# A nanobody against the strands and loops of Hcp

A binder at this site had to cover a patch of hydrophobic side chains on β-strands while also satisfying the acids and amides around it. Burying nonpolar surface is generally favorable, but a polar group that loses its water needs a new partner. The target was Hcp, the type VI secretion system needle protein, from Gilvibacter, and the binder was a nanobody. Every structure and every effect on binding described here came from computation, not from experiment.

Target sequence, possibly a single domain: MFGQDMPADSVKFPDDFFGRYTGMLTIDNGSNVQEIEMSFELSVTDTLGVYNYVLGYQGQAPREYLLKTVDAVKGLYQVDEQNDIVLDARLVGQTLISIFEVQGNLITTREEFFTDGRMIFEITMVQTDKPEISGGTSEEIPEVKSYPVRVVQRAYLTRRD

Starting nanobody: QVQLQESGGGLVQAGGSLRLSCAASGSNLKKLQVGWYRQAPGKQREFVAISTARGNKYAGSVKGRFTISRDNAKNTVYLQMNSLEPEDTAVYYCNVVPAFLSYWGQGTQVTVSA

This is the structural model for those sequences.
Amino acid sequence: MFGQDMPADSVKFPDDFFGRYTGMLTIDNGSNVQEIEMSFELSVTDTLGVYNYVLGYQGQAPREYLLKTVDAVKGLYQVDEQNDIVLDARLVGQTLISIFEVQGNLITTREEFFTDGRMIFEITMVQTDKPEISGGTSEEIPEVKSYPVRVVQRAYLTRRD
Amino acid sequence: QVQLQESGGGLVQAGGSLRLSCAASGSNLKKLQVGWYRQAPGKQREFVAISTARGNKYAGSVKGRFTISRDNAKNTVYLQMNSLEPEDTAVYYCNVVPAFLSYWGQGTQVTVSA
Repeated sequence: MFGQDMPADSVKFPDDFFGRYTGMLTIDNGSNVQEIEMSFELSVTDTLGVYNYVLGYQGQAPREYLLKTVDAVKGLYQVDEQNDIVLDARLVGQTLISIFEVQGNLITTREEFFTDGRMIFEITMVQTDKPEISGGTSEEIPEVKSYPVRVVQRAYLTRRD
Repeated sequence: QVQLQESGGGLVQAGGSLRLSCAASGSNLKKLQVGWYRQAPGKQREFVAISTARGNKYAGSVKGRFTISRDNAKNTVYLQMNSLEPEDTAVYYCNVVPAFLSYWGQGTQVTVSA
């Protein structure tokens, strides 16, 4: 059968999603909900397969990273913070996903792009040293470590001129 | 954990100079994006300067008067503030943002008298 003959048959990542996206980021830590202005930018550089990946948060200087192609056929990318931190990323459909651990935090980032100029930006954070343990009561019931979700950040962003 | 400590604030007359320091423990600042921000009473925290792998950037109100620099051997980032004006009076903070985390120092007070 055909692979994906989507709009995605004509969709090229990241080319079809270049631009600056803006909106409100909701930060929910379970006790408090905060909203701040956010931007996300994806744009070309002078280097083939390397793109600007820029995060803007209200009142802060932009975080200027690079999105680097590793294997476009397999959807493999890297977010290079240009500070020796390199985060693996995988494109699944039109969603770029990273999972990484830093200083006791397990973080998932998710950027879902739509062909109509929208995107959803999401971060989920858990503490790796604080699992809740259950199961393990018999050979048929395995032990499970469950990590309570500590923070969810989510923004619905729209591409602007 | 990363811990940041600002120092070098104080009282200075208009036209004077101060050098702020941001010292880190628990992380190497060498290639990190290190930002300086300030907050005056009753105002929101605002961007002052940032040092990145691609170079340094400054808020328009401080460009030409303030200079950010680094001493990697001391794991310290500096903000040299010249030609200080009373409107530069604020608590100054340094900040780093590795891997979607954000760390702030406790702040150092800068007071510029007329």

Residues are numbered sequentially along each chain, without an antibody numbering scheme. Mutations always refer to the nanobody.

In the starting model, CDR3 covered the hydrophobic patch. CDR1 and CDR2 formed salt bridges with target D84 and E64, and the framework lay against the target loop around A61. Each mutant was built on the current lead, the best design up to that point, and compared with it.

## The hydrophobic patch and its rim

The mutant with L29I and F100Y scored above the starting design and became the current lead. Nanobody F100 had nestled among target L55, L87, F100, T109 and I123. Tyrosine kept these neighbors, added contact with target Y53 and Y65, and hydrogen-bonded to Y53. Next door, nanobody L101 gained a backbone hydrogen bond to target R63.

A ring tipped with a hydroxyl plausibly suited a greasy pocket that also offered a polar partner. Position 29 had no lasting target contact before or after, which made Y100 the likelier cause, though the two mutations were not separated.

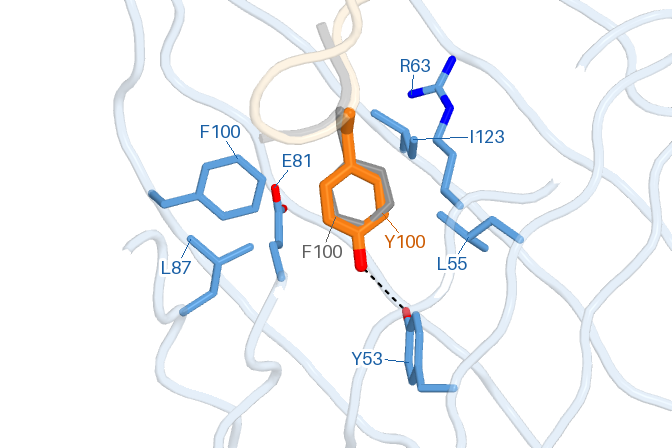
F100Y beside target Y53, L55, L87, F100 and I123, with the old side chain in gray, the new one in orange and the target's residues in blue. The close-ups each come from a single predicted structure, whose polar contacts are dashed; the description keeps to bonds found in a majority of the models.

For A53H with S102Q, the predicted effect was negative, and the lead stayed as it was. Nanobody A53 and S102 had only grazed target Q82 and R63, respectively. Histidine now rested against Q82 and hydrogen-bonded to it, while glutamine bonded to target Q60. However, nanobody R54 lost its contact with Q82, and L101 lost its backbone bond to R63. The new polar contacts may have displaced more useful ones.

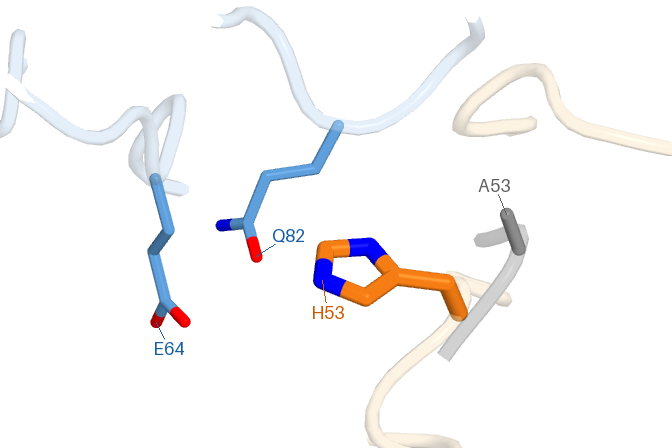
A53H with target E64 and Q82.

R54K together with L101Y was predicted to bind far worse than the current lead. Nanobody R54 had formed a salt bridge with target E64 and leaned on Q82, whereas the shorter lysine only brushed them despite carrying the same charge. L101 had lain against target V102, I107 and M125. Tyrosine kept V102 but otherwise met the polar Q103 and N105, and the backbone bond to R63 disappeared. Either the lost salt bridge or the lost hydrophobic contact could have been costly.

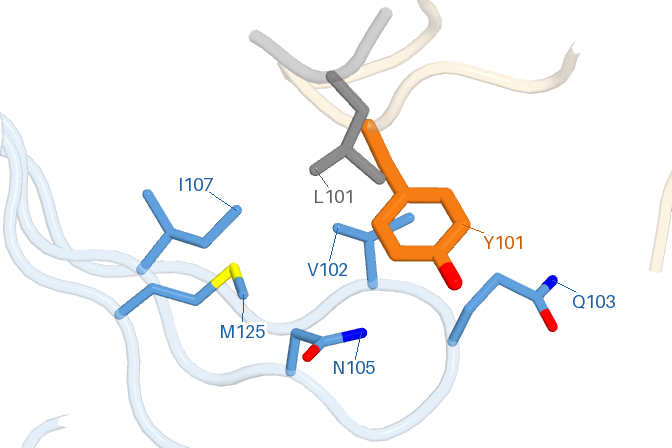
L101Y with target V102, Q103, N105, I107 and M125.

## The flanking loops and the CDR3 tip

The pair I50L and Y103L scored far below the current lead. Nanobody I50 had sat against target A61, and Y103 had hydrogen-bonded to target Q103. Leucine branches differently from isoleucine and cannot supply tyrosine's hydroxyl. The mutant could not be placed reliably on the target, however, so there were no new contacts to explain the drop.

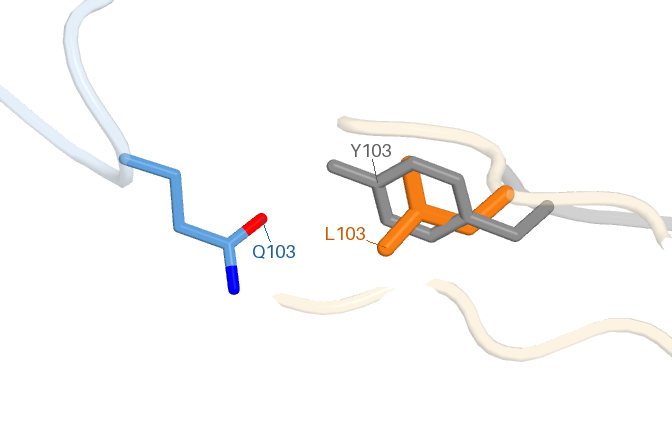
Y103L with target Q103.

Combining Y100A with Y103N had a large negative predicted effect. Alanine removed the ring that had filled the pocket and the hydroxyl that had bonded to target Y53. Asparagine was polar but had less reach than the tyrosine that had met target Q103. No dependable binding arrangement emerged, and an emptied pocket was a reasonable but unproven cause.

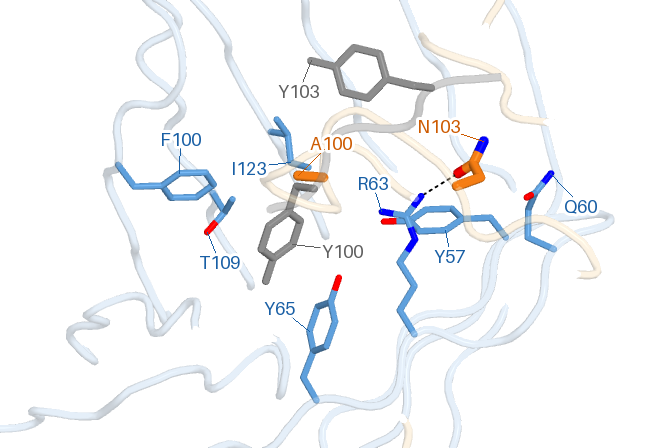
Y100A and Y103N with target Y57, Q60, R63, Y65, F100, T109 and I123.

The mutant carrying R54L and L101W was predicted to bind worse than the current lead. Leucine at 54 retained contact with target Q82 but had no charge to pair with E64. Tryptophan kept target I107 and M125 and reached I123 and V151, while giving up V102 and the backbone bond to R63.

The rest of CDR3 adjusted. Nanobody P98 met target V102, Y100 gained a backbone bond to R63 and contact with V79, and Y103 lost its bond to Q103. The large indole thus found hydrophobic surface, but apparently not enough to offset the losses.

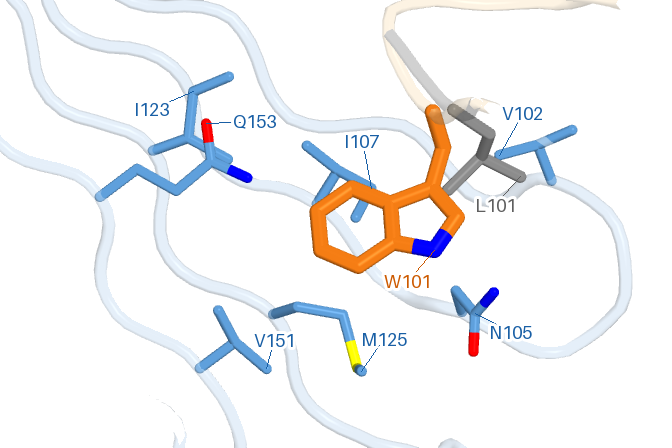
L101W with target V102, N105, I107, I123, M125, V151 and Q153.

With L32S and L101P, the nanobody scored far below the current lead. Its L32 had only skimmed target N83, while L101 had supplied both hydrophobic contact and the backbone bond to R63. Proline lacks a backbone NH and restricts a loop's shape, so it may have disturbed the CDR3 tip. The model was too uncertain to confirm this.

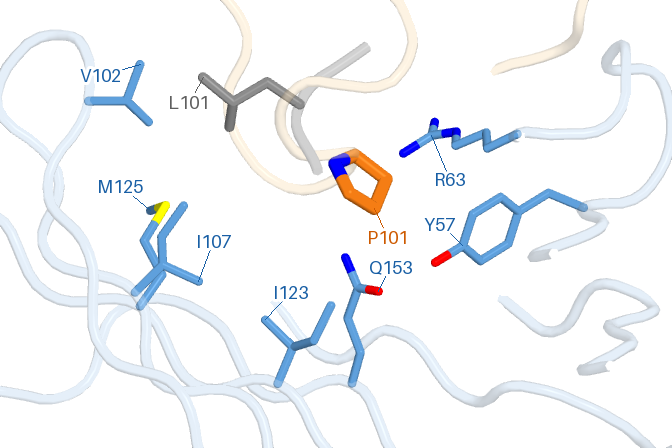
L101P with target Y57, R63, V102, I107, I123, M125 and Q153.

A99F plus Y100I was predicted to bind far worse. Nanobody A99 had fitted against target I85 and V102, with its backbone bonded to E81, and a phenyl ring there may have been too bulky. Isoleucine at 100 remained hydrophobic but lacked tyrosine's flat ring and hydroxyl. With no trustworthy placement of the mutant, both explanations remained conjecture.

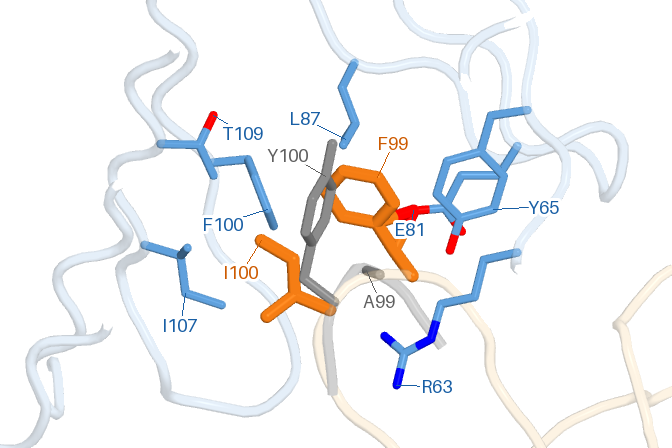
A99F and Y100I with target R63, Y65, E81, L87, F100, I107 and T109.

## The approach to the pocket and the acidic edge

The predicted effect of V97G with P98F was positive, and this mutant became the current lead. Nanobody V97 had rested on target R63, which glycine hardly reached. P98 had made only glancing contact with target E81 and Q103, whereas phenylalanine lay against I85, V102 and Q103.

Target Q103 also gained contact with nanobody L101 and hydrogen bonds to the backbone of Q1 and V2, while losing its bond to Y103. Nanobody Y100 lost contact with target Y65. The new ring probably covered more nonpolar surface, and glycine may have given the loop freedom to present it.

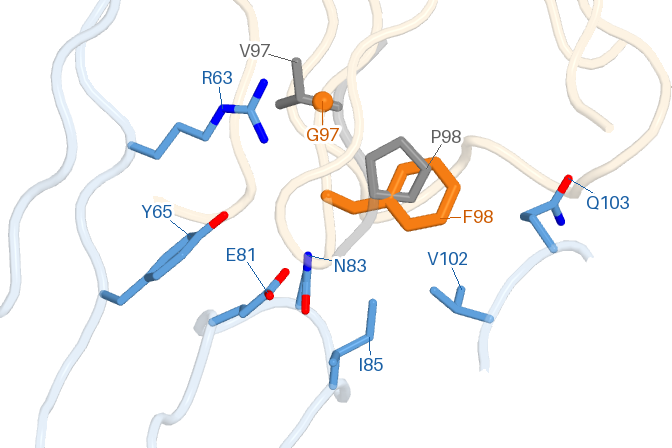
V97G and P98F with target R63, Y65, E81, N83, I85, V102 and Q103.

A53S and Y100S together scored far below this lead. Nanobody A53 had been at the fringe of target Q82, while Y100 had filled the pocket, by now touching target F121 as well. The complex could not be modelled with confidence. Serine's hydroxyl sits close to the backbone, so it could presumably neither fill the pocket nor stand in for tyrosine's.

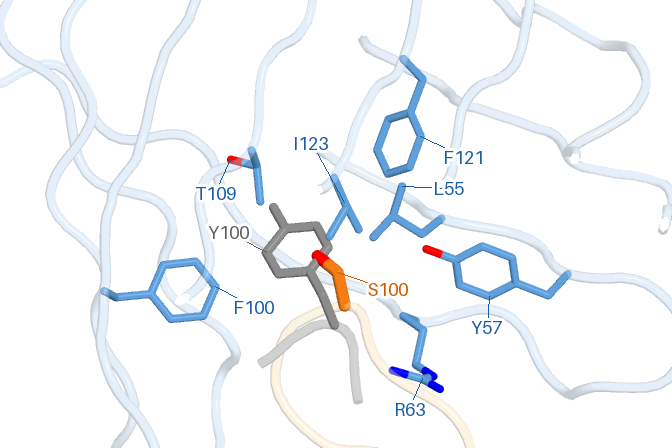
Y100S with target L55, Y57, R63, F100, T109, F121 and I123.

The mutant with G55R and A99S was predicted to bind better and took over as the current lead. Nanobody G55 had made no persistent contact, whereas arginine formed a salt bridge with target E64. Serine at 99 gave up alanine's contact with target V102, but kept the backbone bond to E81 and added a side-chain hydrogen bond to it. Each mutation gave a carboxylate a partner, so either or both could have produced the gain.

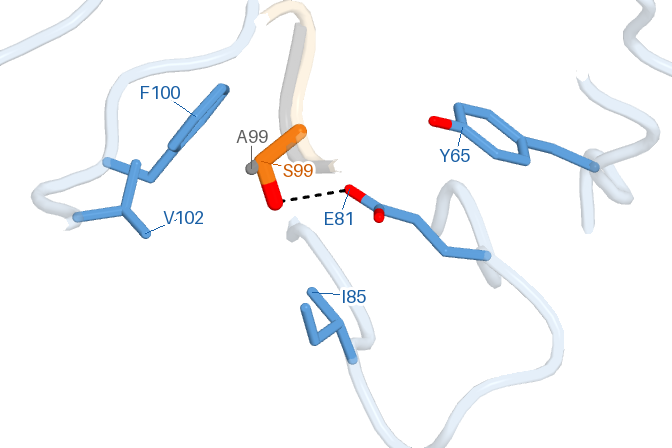
A99S with target Y65, E81, I85, F100 and V102.

For K57L with G97H, the predicted effect was strongly negative. Nanobody K57 had formed a salt bridge with target E64, and leucine instead touched P62. Histidine, unlike glycine, pressed against target R63 and hydrogen-bonded to both R63 and Y65.

Contacts shifted widely. Nanobody Q44 and F47 gained bonds to target Q58 and G59, and S99 met V102. Meanwhile, nanobody V2 and Q33 lost their bonds to target Q103 and P62, and Y37 left G59. Removing the charge, crowding position 97, or both may have moved the nanobody into a poorer fit.

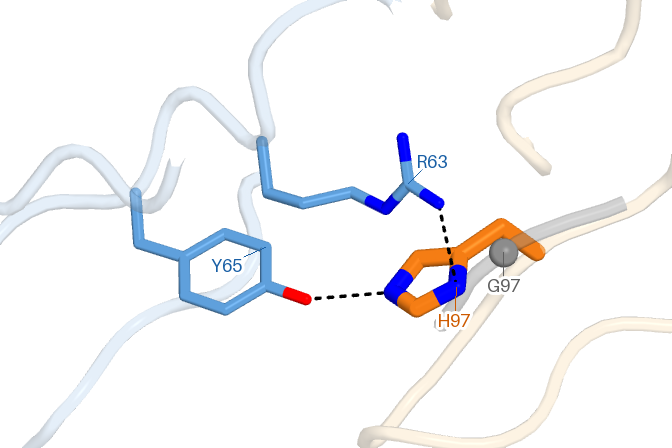
G97H with target R63 and Y65.

## CDR1 and side-chain shape at the CDR3 tip

L32R paired with L101I scored far below the current lead. Like the leucine before it, arginine at 32 stayed peripheral, just brushing target N83 and now I85. Isoleucine at 101 held the backbone bond to target R63 and the contact with I107, but lost V102, Q103 and M125. Nanobody S102 gained a bond to R63, while Q1 and V2 lost theirs to Q103. Isoleucine branches nearer the backbone than leucine, which may have kept it from spanning the same surface.

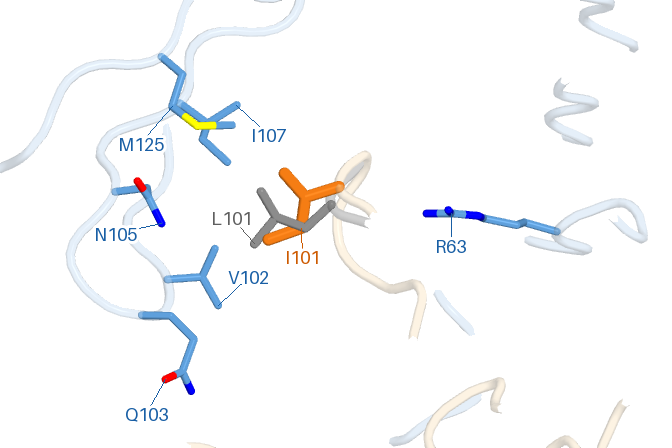
L101I with target R63, V102, Q103, N105, I107 and M125.

The combination of Y100F and Y103I was predicted to bind far worse. Phenylalanine preserved tyrosine's nonpolar contacts in the pocket but could not hydrogen-bond to target Y53. At nanobody position 103, a faint contact with target Q103 vanished.

Elsewhere, nanobody S27 and Y37 gained bonds to target Q103 and Q60, and F47 met G59. Nanobody Q1 and Q33 lost their bonds to Q103 and P62, and K31 no longer lay against D84. The result fitted a role for the Y100 hydroxyl, although Y103I could have contributed.

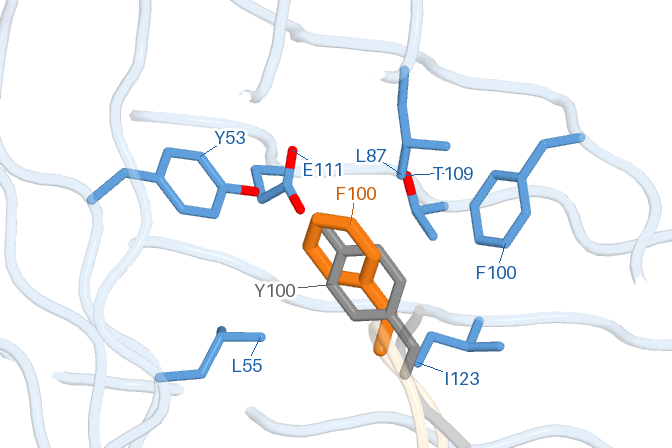
Y100F with target Y53, L55, L87, F100, T109, E111 and I123.

S99N with Y100G had a large negative predicted effect. Asparagine replaced the compact serine that had bonded to target E81, and glycine left no side chain for the pocket. No credible complex was found, as with the earlier mutants carrying small residues at 100.

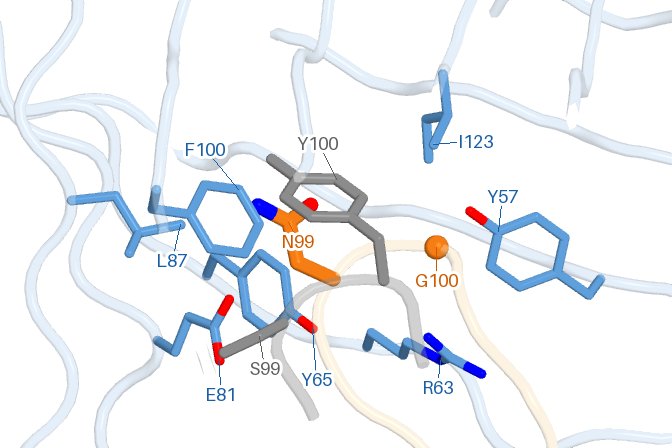
S99N and Y100G with target Y57, R63, Y65, E81, L87, F100 and I123.

The mutant with S27D and Y100W scored far below the current lead. Aspartate turned serine's slight contact with target Q103 into a hydrogen bond, while nanobody L101 lost contact with that residue. Tryptophan touched the same pocket residues as tyrosine but made no hydrogen bond to target Y53. Aromatic bulk alone therefore seemed insufficient, though an acid introduced near an already acidic site might also have hurt.

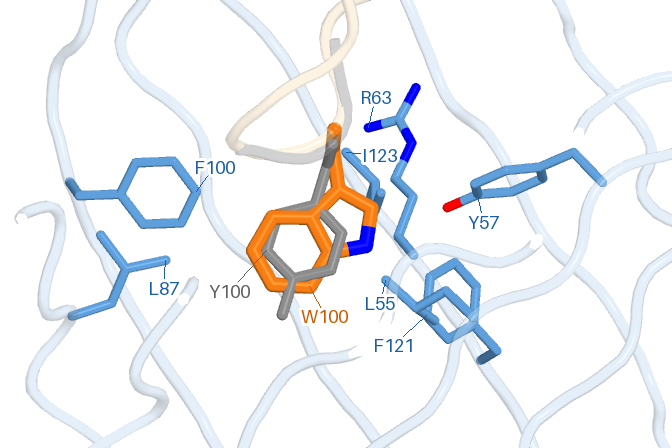
Y100W with target L55, Y57, R63, L87, F100, F121 and I123.

## The whole interface

The best design overall carried L29I, G55R, V97G, P98F, A99S and F100Y. It was predicted to bind far better than the starting nanobody, and its interface was modelled with confidence.

Final nanobody: QVQLQESGGGLVQAGGSLRLSCAASGSNIKKLQVGWYRQAPGKQREFVAISTARRNKYAGSVKGRFTISRDNAKNTVYLQMNSLEPEDTAVYYCNVGFSYLSYWGQGTQVTVSA

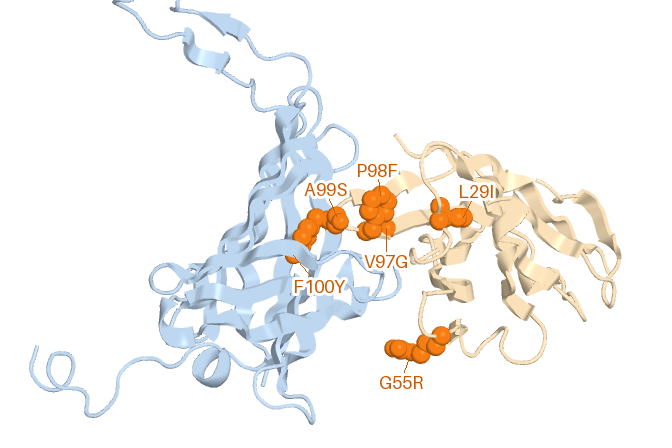
The whole final complex, with the target in pale blue, the nanobody in pale orange and the side chains that differ from the start as orange spheres.

Because mutations came in pairs, the preference at any single position remained an inference. The predictions favored an interface centered on CDR3, with tyrosine at nanobody position 100 filling the hydrophobic pocket and bonding to target Y53. Beside it, they favored leucine at 101 across target V102, I107 and M125, with its backbone bonded to R63. They also favored glycine at 97 paired with an aromatic ring at 98, and a small hydrogen-bonding residue at 99 facing target E81.

Around this core, the favored design met target E64 with the positive charges of nanobody R55 and K57, and target D84 with K31. It kept nanobody R54 against Q82, and Y37, F47 and I50 along the loop around target A61.

The predictions argued against shrinking position 100 or losing its hydroxyl, reshaping L101, putting bulk at 97 or 99, and replacing R54, K57 or Y103. They also argued against adding hydrogen bonds at the rim at the expense of established contacts.